Mutating an antibody against a DNA-binding phage protein

The starting design was an antibody Fv that sat against a lysine- and arginine-rich face of its target, a DNA-binding phage protein.

Target sequence: MDEALKQMLEQFEAGLRLKAVSVVRQISDETIVYPAELNKKQISKMFGIDPTTFDARFNSHKDFPRIETGGREKYPRDAALKWYNENYMRTGV

Starting design: VH: QVQLVQSGAEVKKPGSSVKVSCKASGYTFTSYYINWVRQAPGQGLEWMGEILIQAGIAYYNEKFKAKATITADKSTSTAYMELSSLRSEDTAVYYCARGLPEDDTTLGYWGQGTTVTVSS VL: DIQMTQSPSSLSASVGDRVTITCRASQDVRKDLNWYQQKPGKAPKLLIYYASSLRSGVPSRFSGSGSGTDFTFTISSLQPEDIATYFCQQDYGLVWTFGGGTKVEIK

Co-folded model of the target and the binder:
Amino acid sequence: MDEALKQMLEQFEAGLRLKAVSVVRQISDETIVYPAELNKKQISKMFGIDPTTFDARFNSHKDFPRIETGGREKYPRDAALKWYNENYMRTGV
Amino acid sequence: QVQLVQSGAEVKKPGSSVKVSCKASGYTFTSYYINWVRQAPGQGLEWMGEILIQAGIAYYNEKFKAKATITADKSTSTAYMELSSLRSEDTAVYYCARGLPEDDTTLGYWGQGTTVTVSS
Amino acid sequence: DIQMTQSPSSLSASVGDRVTITCRASQDVRKDLNWYQQKPGKAPKLLIYYASSLRSGVPSRFSGSGSGTDFTFTISSLQPEDIATYFCQQDYGLVWTFGGGTKVEIK
Repeated sequence: MDEALKQMLEQFEAGLRLKAVSVVRQISDETIVYPAELNKKQISKMFGIDPTTFDARFNSHKDFPRIETGGREKYPRDAALKWYNENYMRTGV
Repeated sequence: QVQLVQSGAEVKKPGSSVKVSCKASGYTFTSYYINWVRQAPGQGLEWMGEILIQAGIAYYNEKFKAKATITADKSTSTAYMELSSLRSEDTAVYYCARGLPEDDTTLGYWGQGTTVTVSS
Repeated sequence: DIQMTQSPSSLSASVGDRVTITCRASQDVRKDLNWYQQKPGKAPKLLIYYASSLRSGVPSRFSGSGSGTDFTFTISSLQPEDIATYFCQQDYGLVWTFGGGTKVEIK
């Protein structure tokens, strides 16, 4: 697949996903397209929350998807969304 | 080698606007965020916002949301920040910056800075 | 916003001295803290990231430590070329913030 076409398809898919998340949750700021591997700031924004809330509600679970990098944790976008869809009942305070 | 080359110094009157450019080279432009940081004379550093280049979507420090508009042009590998309704307190050096490949939450590569002076 | 309180605001030391700069965050930022060096008229230069990781090419006399709210930056043996202002910066929050800076001079 052409790199330009691949990038356009990824951008389109990410935009659709972000809109779906916004409909399920209250709109916090703005809808953005996210890469396949997210840092903590990015994944927090994707879920419409701050990093403290992300750590408390999501990252507190041992089975929440993570990528070990030897440094800062990264988070697989699609796995995190799948985990949320399957486990949202566990993310309460 | 990663380079961020910014547009030249600007002297502006209050109420006008200015658009600062940041031309990237030496890497895949769409693979990294571009951040904007300002430094008023004799002052510290303030993070203004960032743009996800691939999507063209910016996120702002609320302090600057009404002042700044951050955009990018993928075809020219150039990020922009436009400052509107300029006031004397907008006088500062404005930097663009990009993260390290090993840690994209850092500000590892910096443009040379663009001095914007707002005076009557 | 997460406020970063950096101390001292300035210091003067001799070549070869050990220099210590501290940075305190208004809330727990884990290890999400970076250190920058800025010389007059120049852009900041990243030295330390993720509290203690030394950027490739940065001299080993520079080090960082800490987690949570209290962080330390150390120059083990001050050199003349280390005259600069040093800034801490947290990247934990949605809005990134810098400390007020520490100006380091040689006496």

Residues are numbered sequentially along each chain. All structures and outcomes were computed, and none was confirmed by experiment.

Light-chain Asp32 and Asp91 and heavy-chain Asp103 formed salt bridges with Arg72 in a target loop. Heavy-chain Glu50 paired with the target's helical Lys41 and Lys45, while light-chain CDR3 packed around target Pro51.

The first trial changed light-chain Leu94 to Tyr, and predicted binding was greatly reduced. This CDR3 leucine had packed against target Lys45, Asp50 and Pro51, with its backbone hydrogen-bonded to Lys41. The variant could not be placed reliably, perhaps because the ring was too bulky for that space.

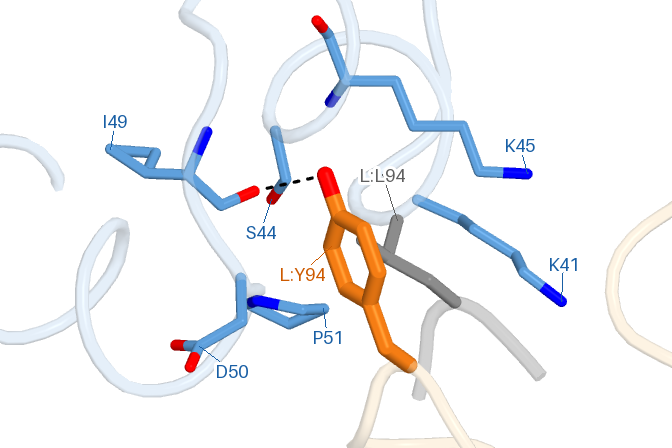
Light-chain Leu94 to Tyr near target Lys41, Lys45, Asp50 and Pro51, with the old side chain gray, the new one orange and target residues blue. The close-ups each come from a single predicted structure, whose polar contacts are dashed; the discussion ignores those that don't recur across predictions.

Changing heavy-chain Leu52 to Met, in CDR2, was predicted to be beneficial, and the variant became the current lead. Leucine had packed against target Val33, whereas the more flexible methionine only grazed it, so the contacts did not explain the gain.

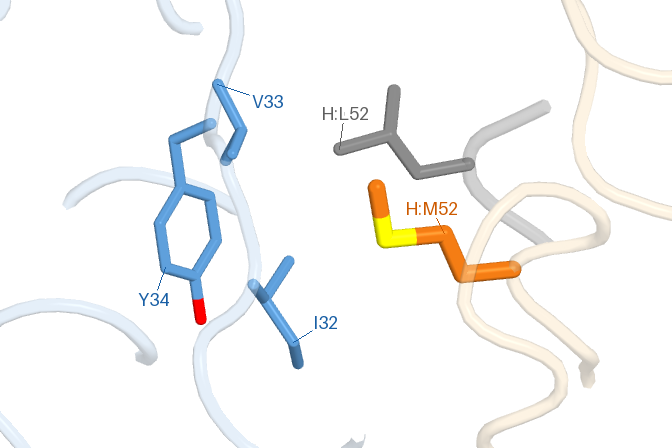
Heavy-chain Leu52 to Met beside target Ile32, Val33 and Tyr34.

The next trial combined heavy-chain Ile57 to Val with light-chain Tyr92 to Phe. It scored above the current lead, and both mutations were carried forward. Valine gave up a marginal contact with target Asp29. Phenylalanine lost the hydrogen bond to target Asp55 but packed against Thr52 as well as Pro51. That packing may have helped, although neither mutation was tested alone.

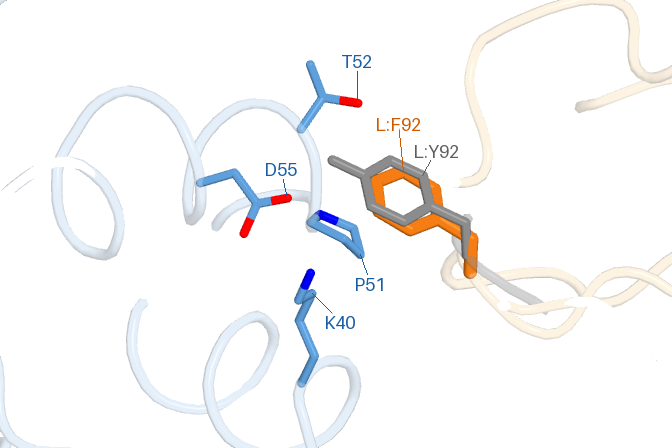
Light-chain Tyr92 to Phe near target Pro51, Thr52 and Asp55.

With light-chain Asp32 changed to Leu, the antibody was far less likely to bind, by the model. The CDR1 aspartate had formed a salt bridge with target Arg72, which leucine cannot do. No dependable pose emerged, suggesting that this charge pair helped anchor the complex.

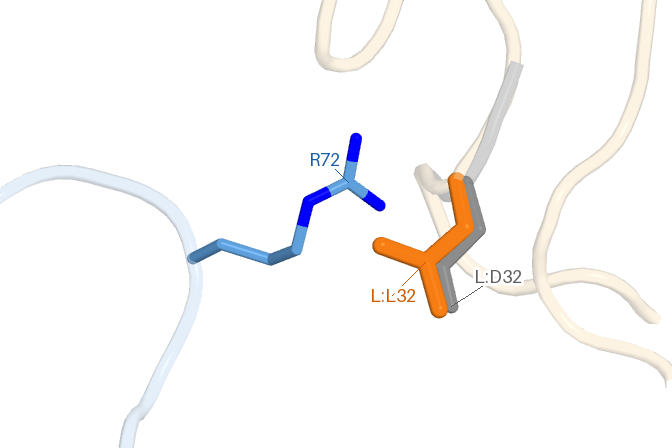
Light-chain Asp32 to Leu, overlaid on the earlier pose beside target Arg72.

Light-chain Asp91 to Gly was computed to be strongly unfavorable. This CDR3 position lost its salt bridge to target Arg72, and heavy-chain Thr105 and light-chain Tyr50 lost packing nearby. The arginine's remaining acidic partners apparently could not compensate.

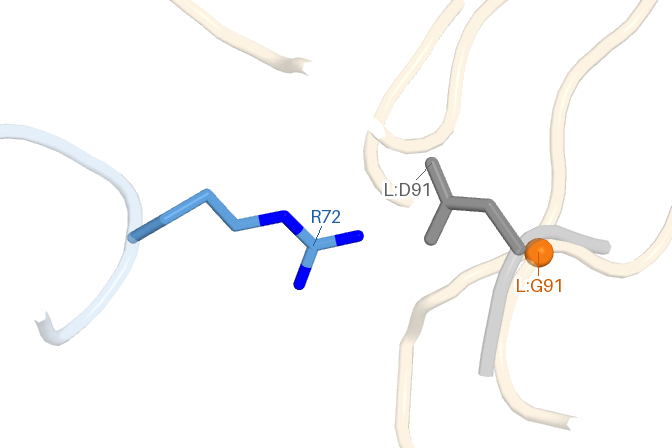
Light-chain Asp91 to Gly beside target Arg72.

Mutating heavy-chain Tyr33 to Arg, in CDR1, sharply reduced predicted binding. Tyrosine had both packed against and hydrogen-bonded to target Gln42. The variant had no trustworthy pose, plausibly because it brought positive charge toward a helix already bearing lysines.

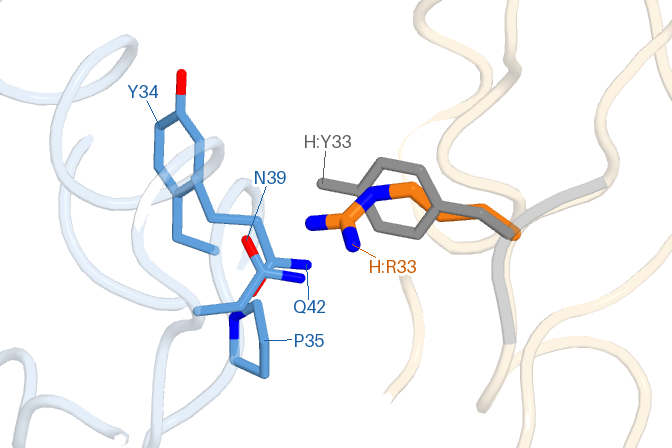
Heavy-chain Tyr33 to Arg, overlaid on the earlier pose near target Tyr34, Asn39 and Gln42.

Heavy-chain Tyr59 to Arg scored far below the current lead and also left the binding mode uncertain. The CDR2 ring had lain against target Lys45. An aromatic face suits a lysine side chain, whereas arginine would be expected to repel it.

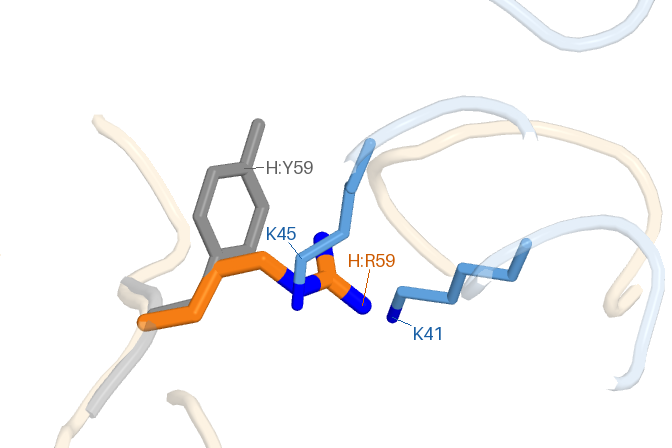
Heavy-chain Tyr59 to Arg, overlaid on the earlier pose near target Lys41 and Lys45.

A further trial changed heavy-chain Tyr33 to Phe, which was predicted to be deleterious. The ring still packed against target Gln42, but without the hydroxyl the hydrogen bond was gone. The polar interaction therefore seemed to matter here.

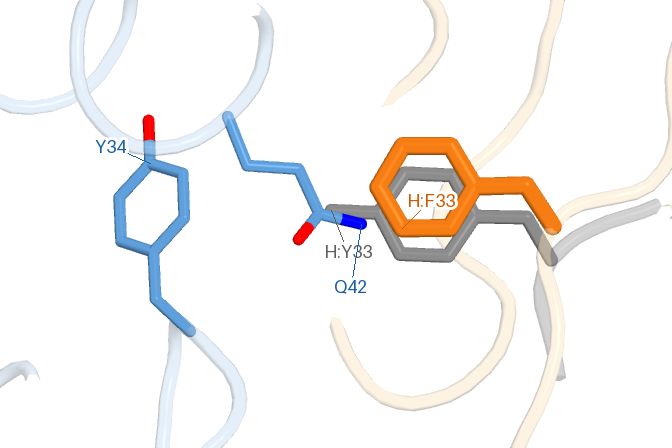
Heavy-chain Tyr33 to Phe beside target Tyr34 and Gln42.

Light-chain Phe92 to Tyr and Trp96 to Asp were made together, and predicted binding was reduced. Tyrosine regained its hydrogen bond to target Asp55 but no longer packed on Thr52. Aspartate replaced tryptophan's packing against target Lys41 with a salt bridge, while heavy-chain Glu50 lost its own bridge to that lysine. One charge pair had thus replaced another, though either mutation could have caused the decline.

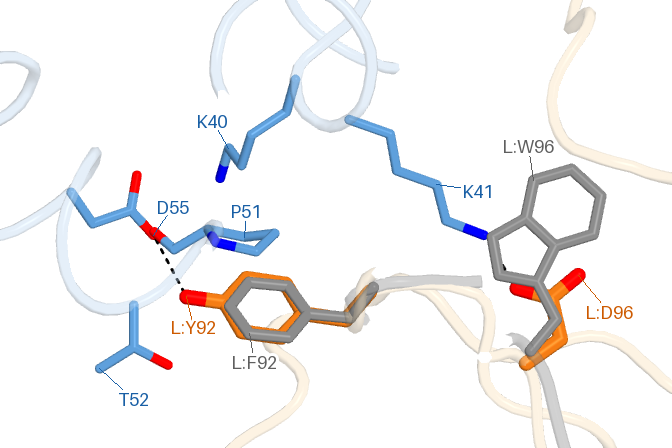
Light-chain Phe92 to Tyr and Trp96 to Asp near target Lys41, Pro51, Thr52 and Asp55.

Heavy-chain Tyr33 to Glu was computed to be favorable and joined the current lead. Glutamate gave up the ring's packing but kept a hydrogen bond to target Gln42. Heavy-chain Glu50 and Asp104 also gained packing on target Lys41 and Asn39, respectively. Together with the arginine and phenylalanine variants, this suggested that the position favored a hydrogen-bond acceptor, ideally a negatively charged one.

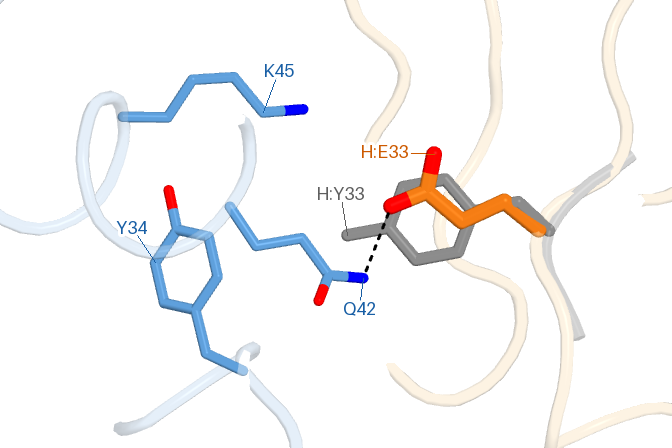
Heavy-chain Tyr33 to Glu near target Tyr34, Gln42 and Lys45.

Lengthening light-chain Asn34 to Gln left predicted binding essentially unchanged, and the mutation was not kept. In the current lead, this CDR1 asparagine only brushed target Arg72. Glutamine hydrogen-bonded to it, as did heavy-chain Thr106, but extra neutral partners may have added little to an arginine already surrounded by carboxylates.

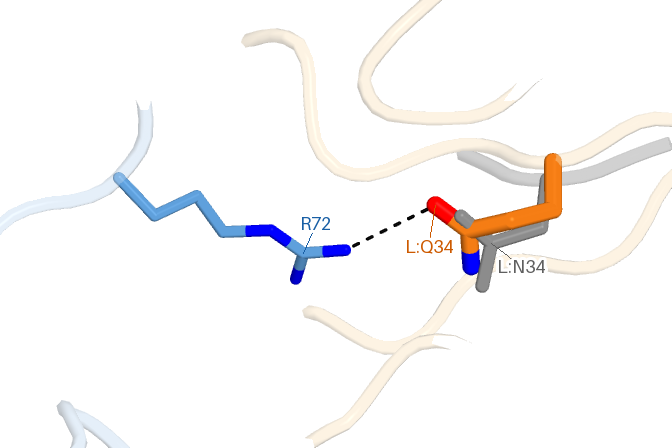
Light-chain Asn34 to Gln beside target Arg72.

Pairing light-chain Arg30 to Tyr with light-chain Leu94 to Ile was predicted to be highly deleterious. Isoleucine preserved leucine's contacts. Tyrosine removed a positive charge from beside target Lys40 but sacrificed the salt bridge to Asp55, and heavy-chain Glu50 lost its packing on target Lys41. The missing bridge was a plausible cause, although isoleucine's different branching could also have contributed.

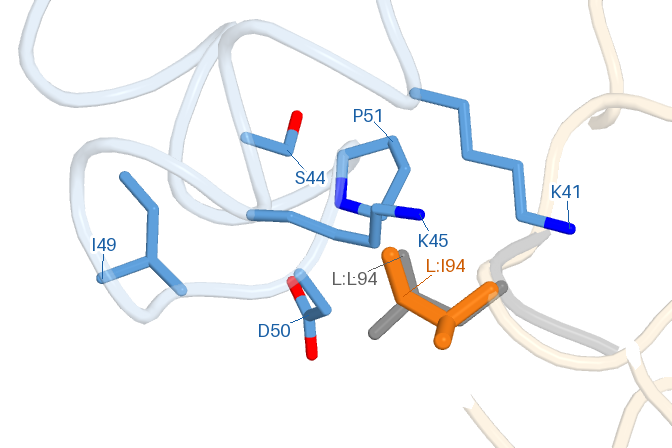
Light-chain Leu94 to Ile near target Lys41, Lys45, Asp50 and Pro51.

Heavy-chain Thr106 to Gly with light-chain Tyr50 to Asp scored far below the current lead. Glycine lost a faint contact with target Arg72, and aspartate exchanged the tyrosine's packing on that arginine for a salt bridge. Heavy-chain CDR3 meanwhile lost its packing on target Asn39 and its bridge to Lys74. A looser loop or crowded negative charge could have been responsible.

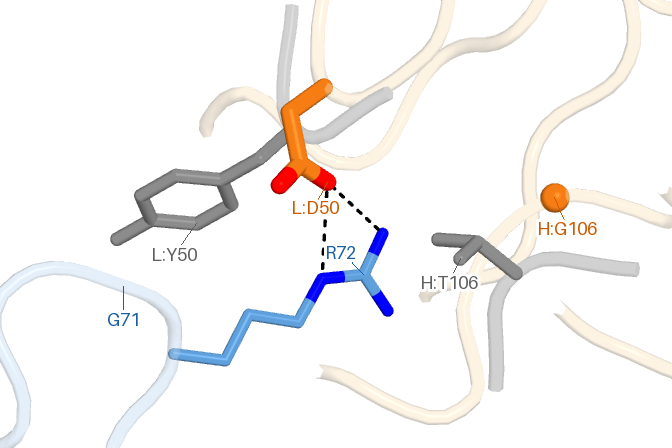
Light-chain Tyr50 to Asp and heavy-chain Thr106 to Gly near target Gly71 and Arg72.

Another trial joined heavy-chain Ala55 to Pro with light-chain Phe92 to Tyr, making the antibody less likely to bind, by the model. Alanine had packed against target Val33, which proline scarcely reached. Tyrosine again traded packing on target Thr52 for a hydrogen bond to Asp55. Either loss of packing might have explained the result.

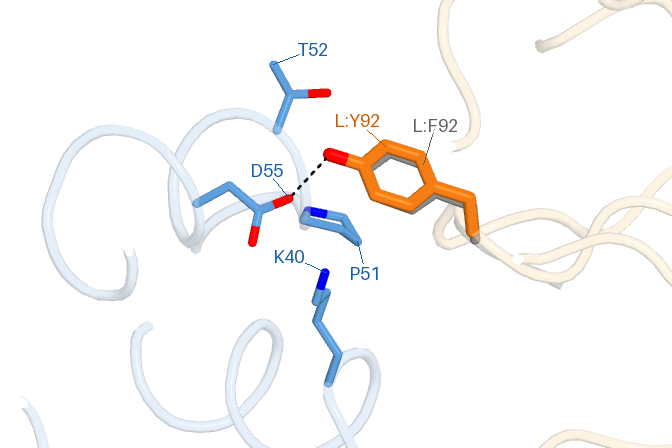
Light-chain Phe92 to Tyr near target Pro51, Thr52 and Asp55.

Heavy-chain Pro101 to Thr was computed to be unfavorable. Neither residue made lasting contact with the target, yet the neighboring CDR3 residues changed partners. Heavy-chain Asp103 moved from target Arg72 to Lys74, while heavy-chain Asp104 gained a bridge to Arg72 and lost its hydrogen bond to target Asn39. The rigid proline probably helped set the loop's shape.

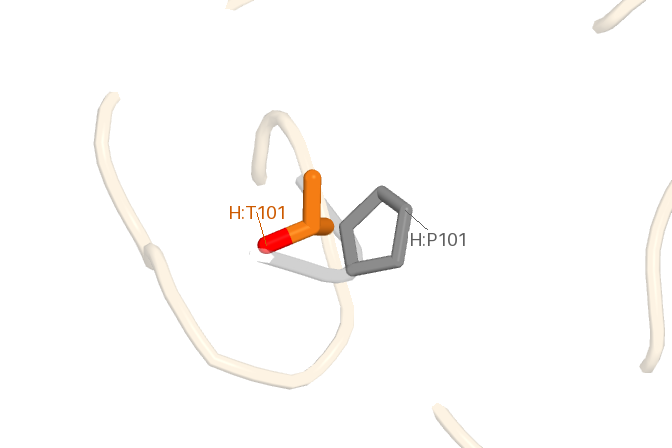
Heavy-chain Pro101 to Thr, with no target residue near enough to be drawn.

When light-chain Asp91 was changed to Glu, predicted binding was reduced. Glutamate kept the salt bridge to target Arg72 and added packing, but heavy-chain Asp104 stopped packing against target Asn39. Given the larger loss with glycine, the position appeared to need negative charge, preferably at aspartate's shorter reach.

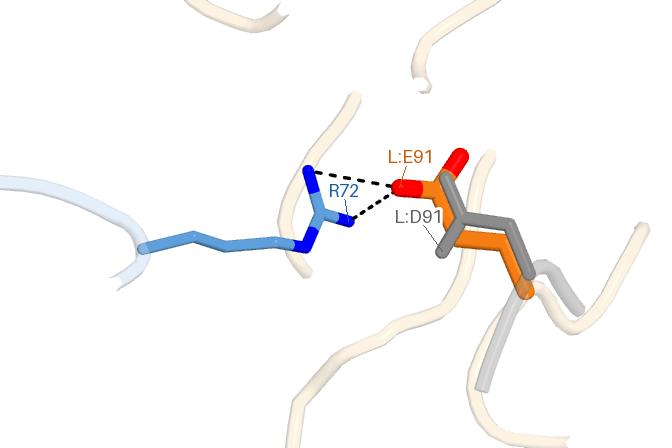
Light-chain Asp91 to Glu beside target Arg72.

Heavy-chain Glu50 to Tyr together with light-chain Phe92 to Val was predicted to be strongly deleterious, and no reliable pose was found. Glutamate had bridged target Lys41 and Lys45, and phenylalanine had covered Pro51 and Thr52. Tyrosine lacks the charge and valine the broad ring, so either could have undermined the interface.

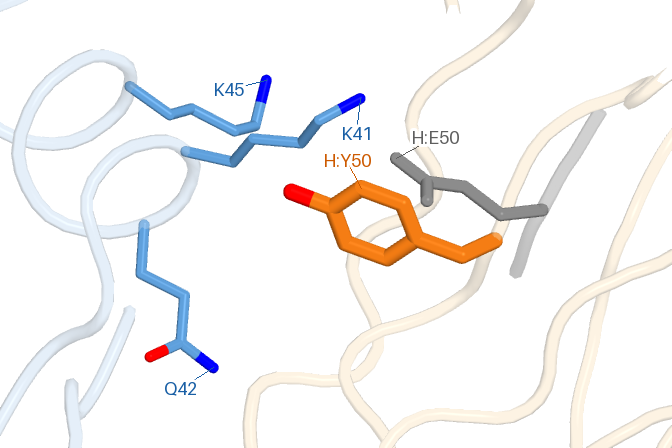
Heavy-chain Glu50 to Tyr near target Lys41, Gln42 and Lys45.

The best design overall carried heavy-chain Tyr33 to Glu, Leu52 to Met and Ile57 to Val, plus light-chain Tyr92 to Phe. It scored far above the starting design and had a confidently predicted interface, in which heavy-chain Met52 now packed against target Tyr34.

Final design: VH: QVQLVQSGAEVKKPGSSVKVSCKASGYTFTSYEINWVRQAPGQGLEWMGEIMIQAGVAYYNEKFKAKATITADKSTSTAYMELSSLRSEDTAVYYCARGLPEDDTTLGYWGQGTTVTVSS VL: DIQMTQSPSSLSASVGDRVTITCRASQDVRKDLNWYQQKPGKAPKLLIYYASSLRSGVPSRFSGSGSGTDFTFTISSLQPEDIATYFCQQDFGLVWTFGGGTKVEIK

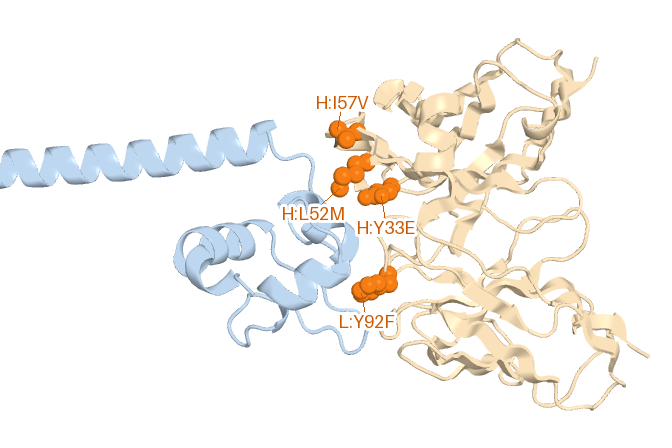
The final complex, with the target pale blue, the antibody pale orange and the side chains that differ from the start as orange spheres.

The predictions favored acidic side chains placed precisely against this basic surface. Target Arg72 was best served by aspartates at light-chain positions 32 and 91, accompanied by light-chain Tyr50 and heavy-chain Asp103. Heavy-chain Pro101 seemed to position the loop that met target Asn39, Arg72 and Lys74. Along the target's Lys41, Gln42 and Lys45, the favored arrangement had glutamates at heavy-chain positions 33 and 50, flanked by the rings of heavy-chain Tyr59 and light-chain Trp96. Around target Pro51, it had light-chain Leu94 and Phe92, with light-chain Arg30 paired to target Asp55, although the support for those last two positions came only from combined mutations.

The predictions argued against arginine at heavy-chain positions 33 and 59, a bulky ring at light-chain position 94, and removal of the aspartates around target Arg72. Nor did they favor negative charge everywhere, since both variants that traded an aromatic ring for an aspartate formed a new salt bridge yet scored lower, each alongside a second mutation.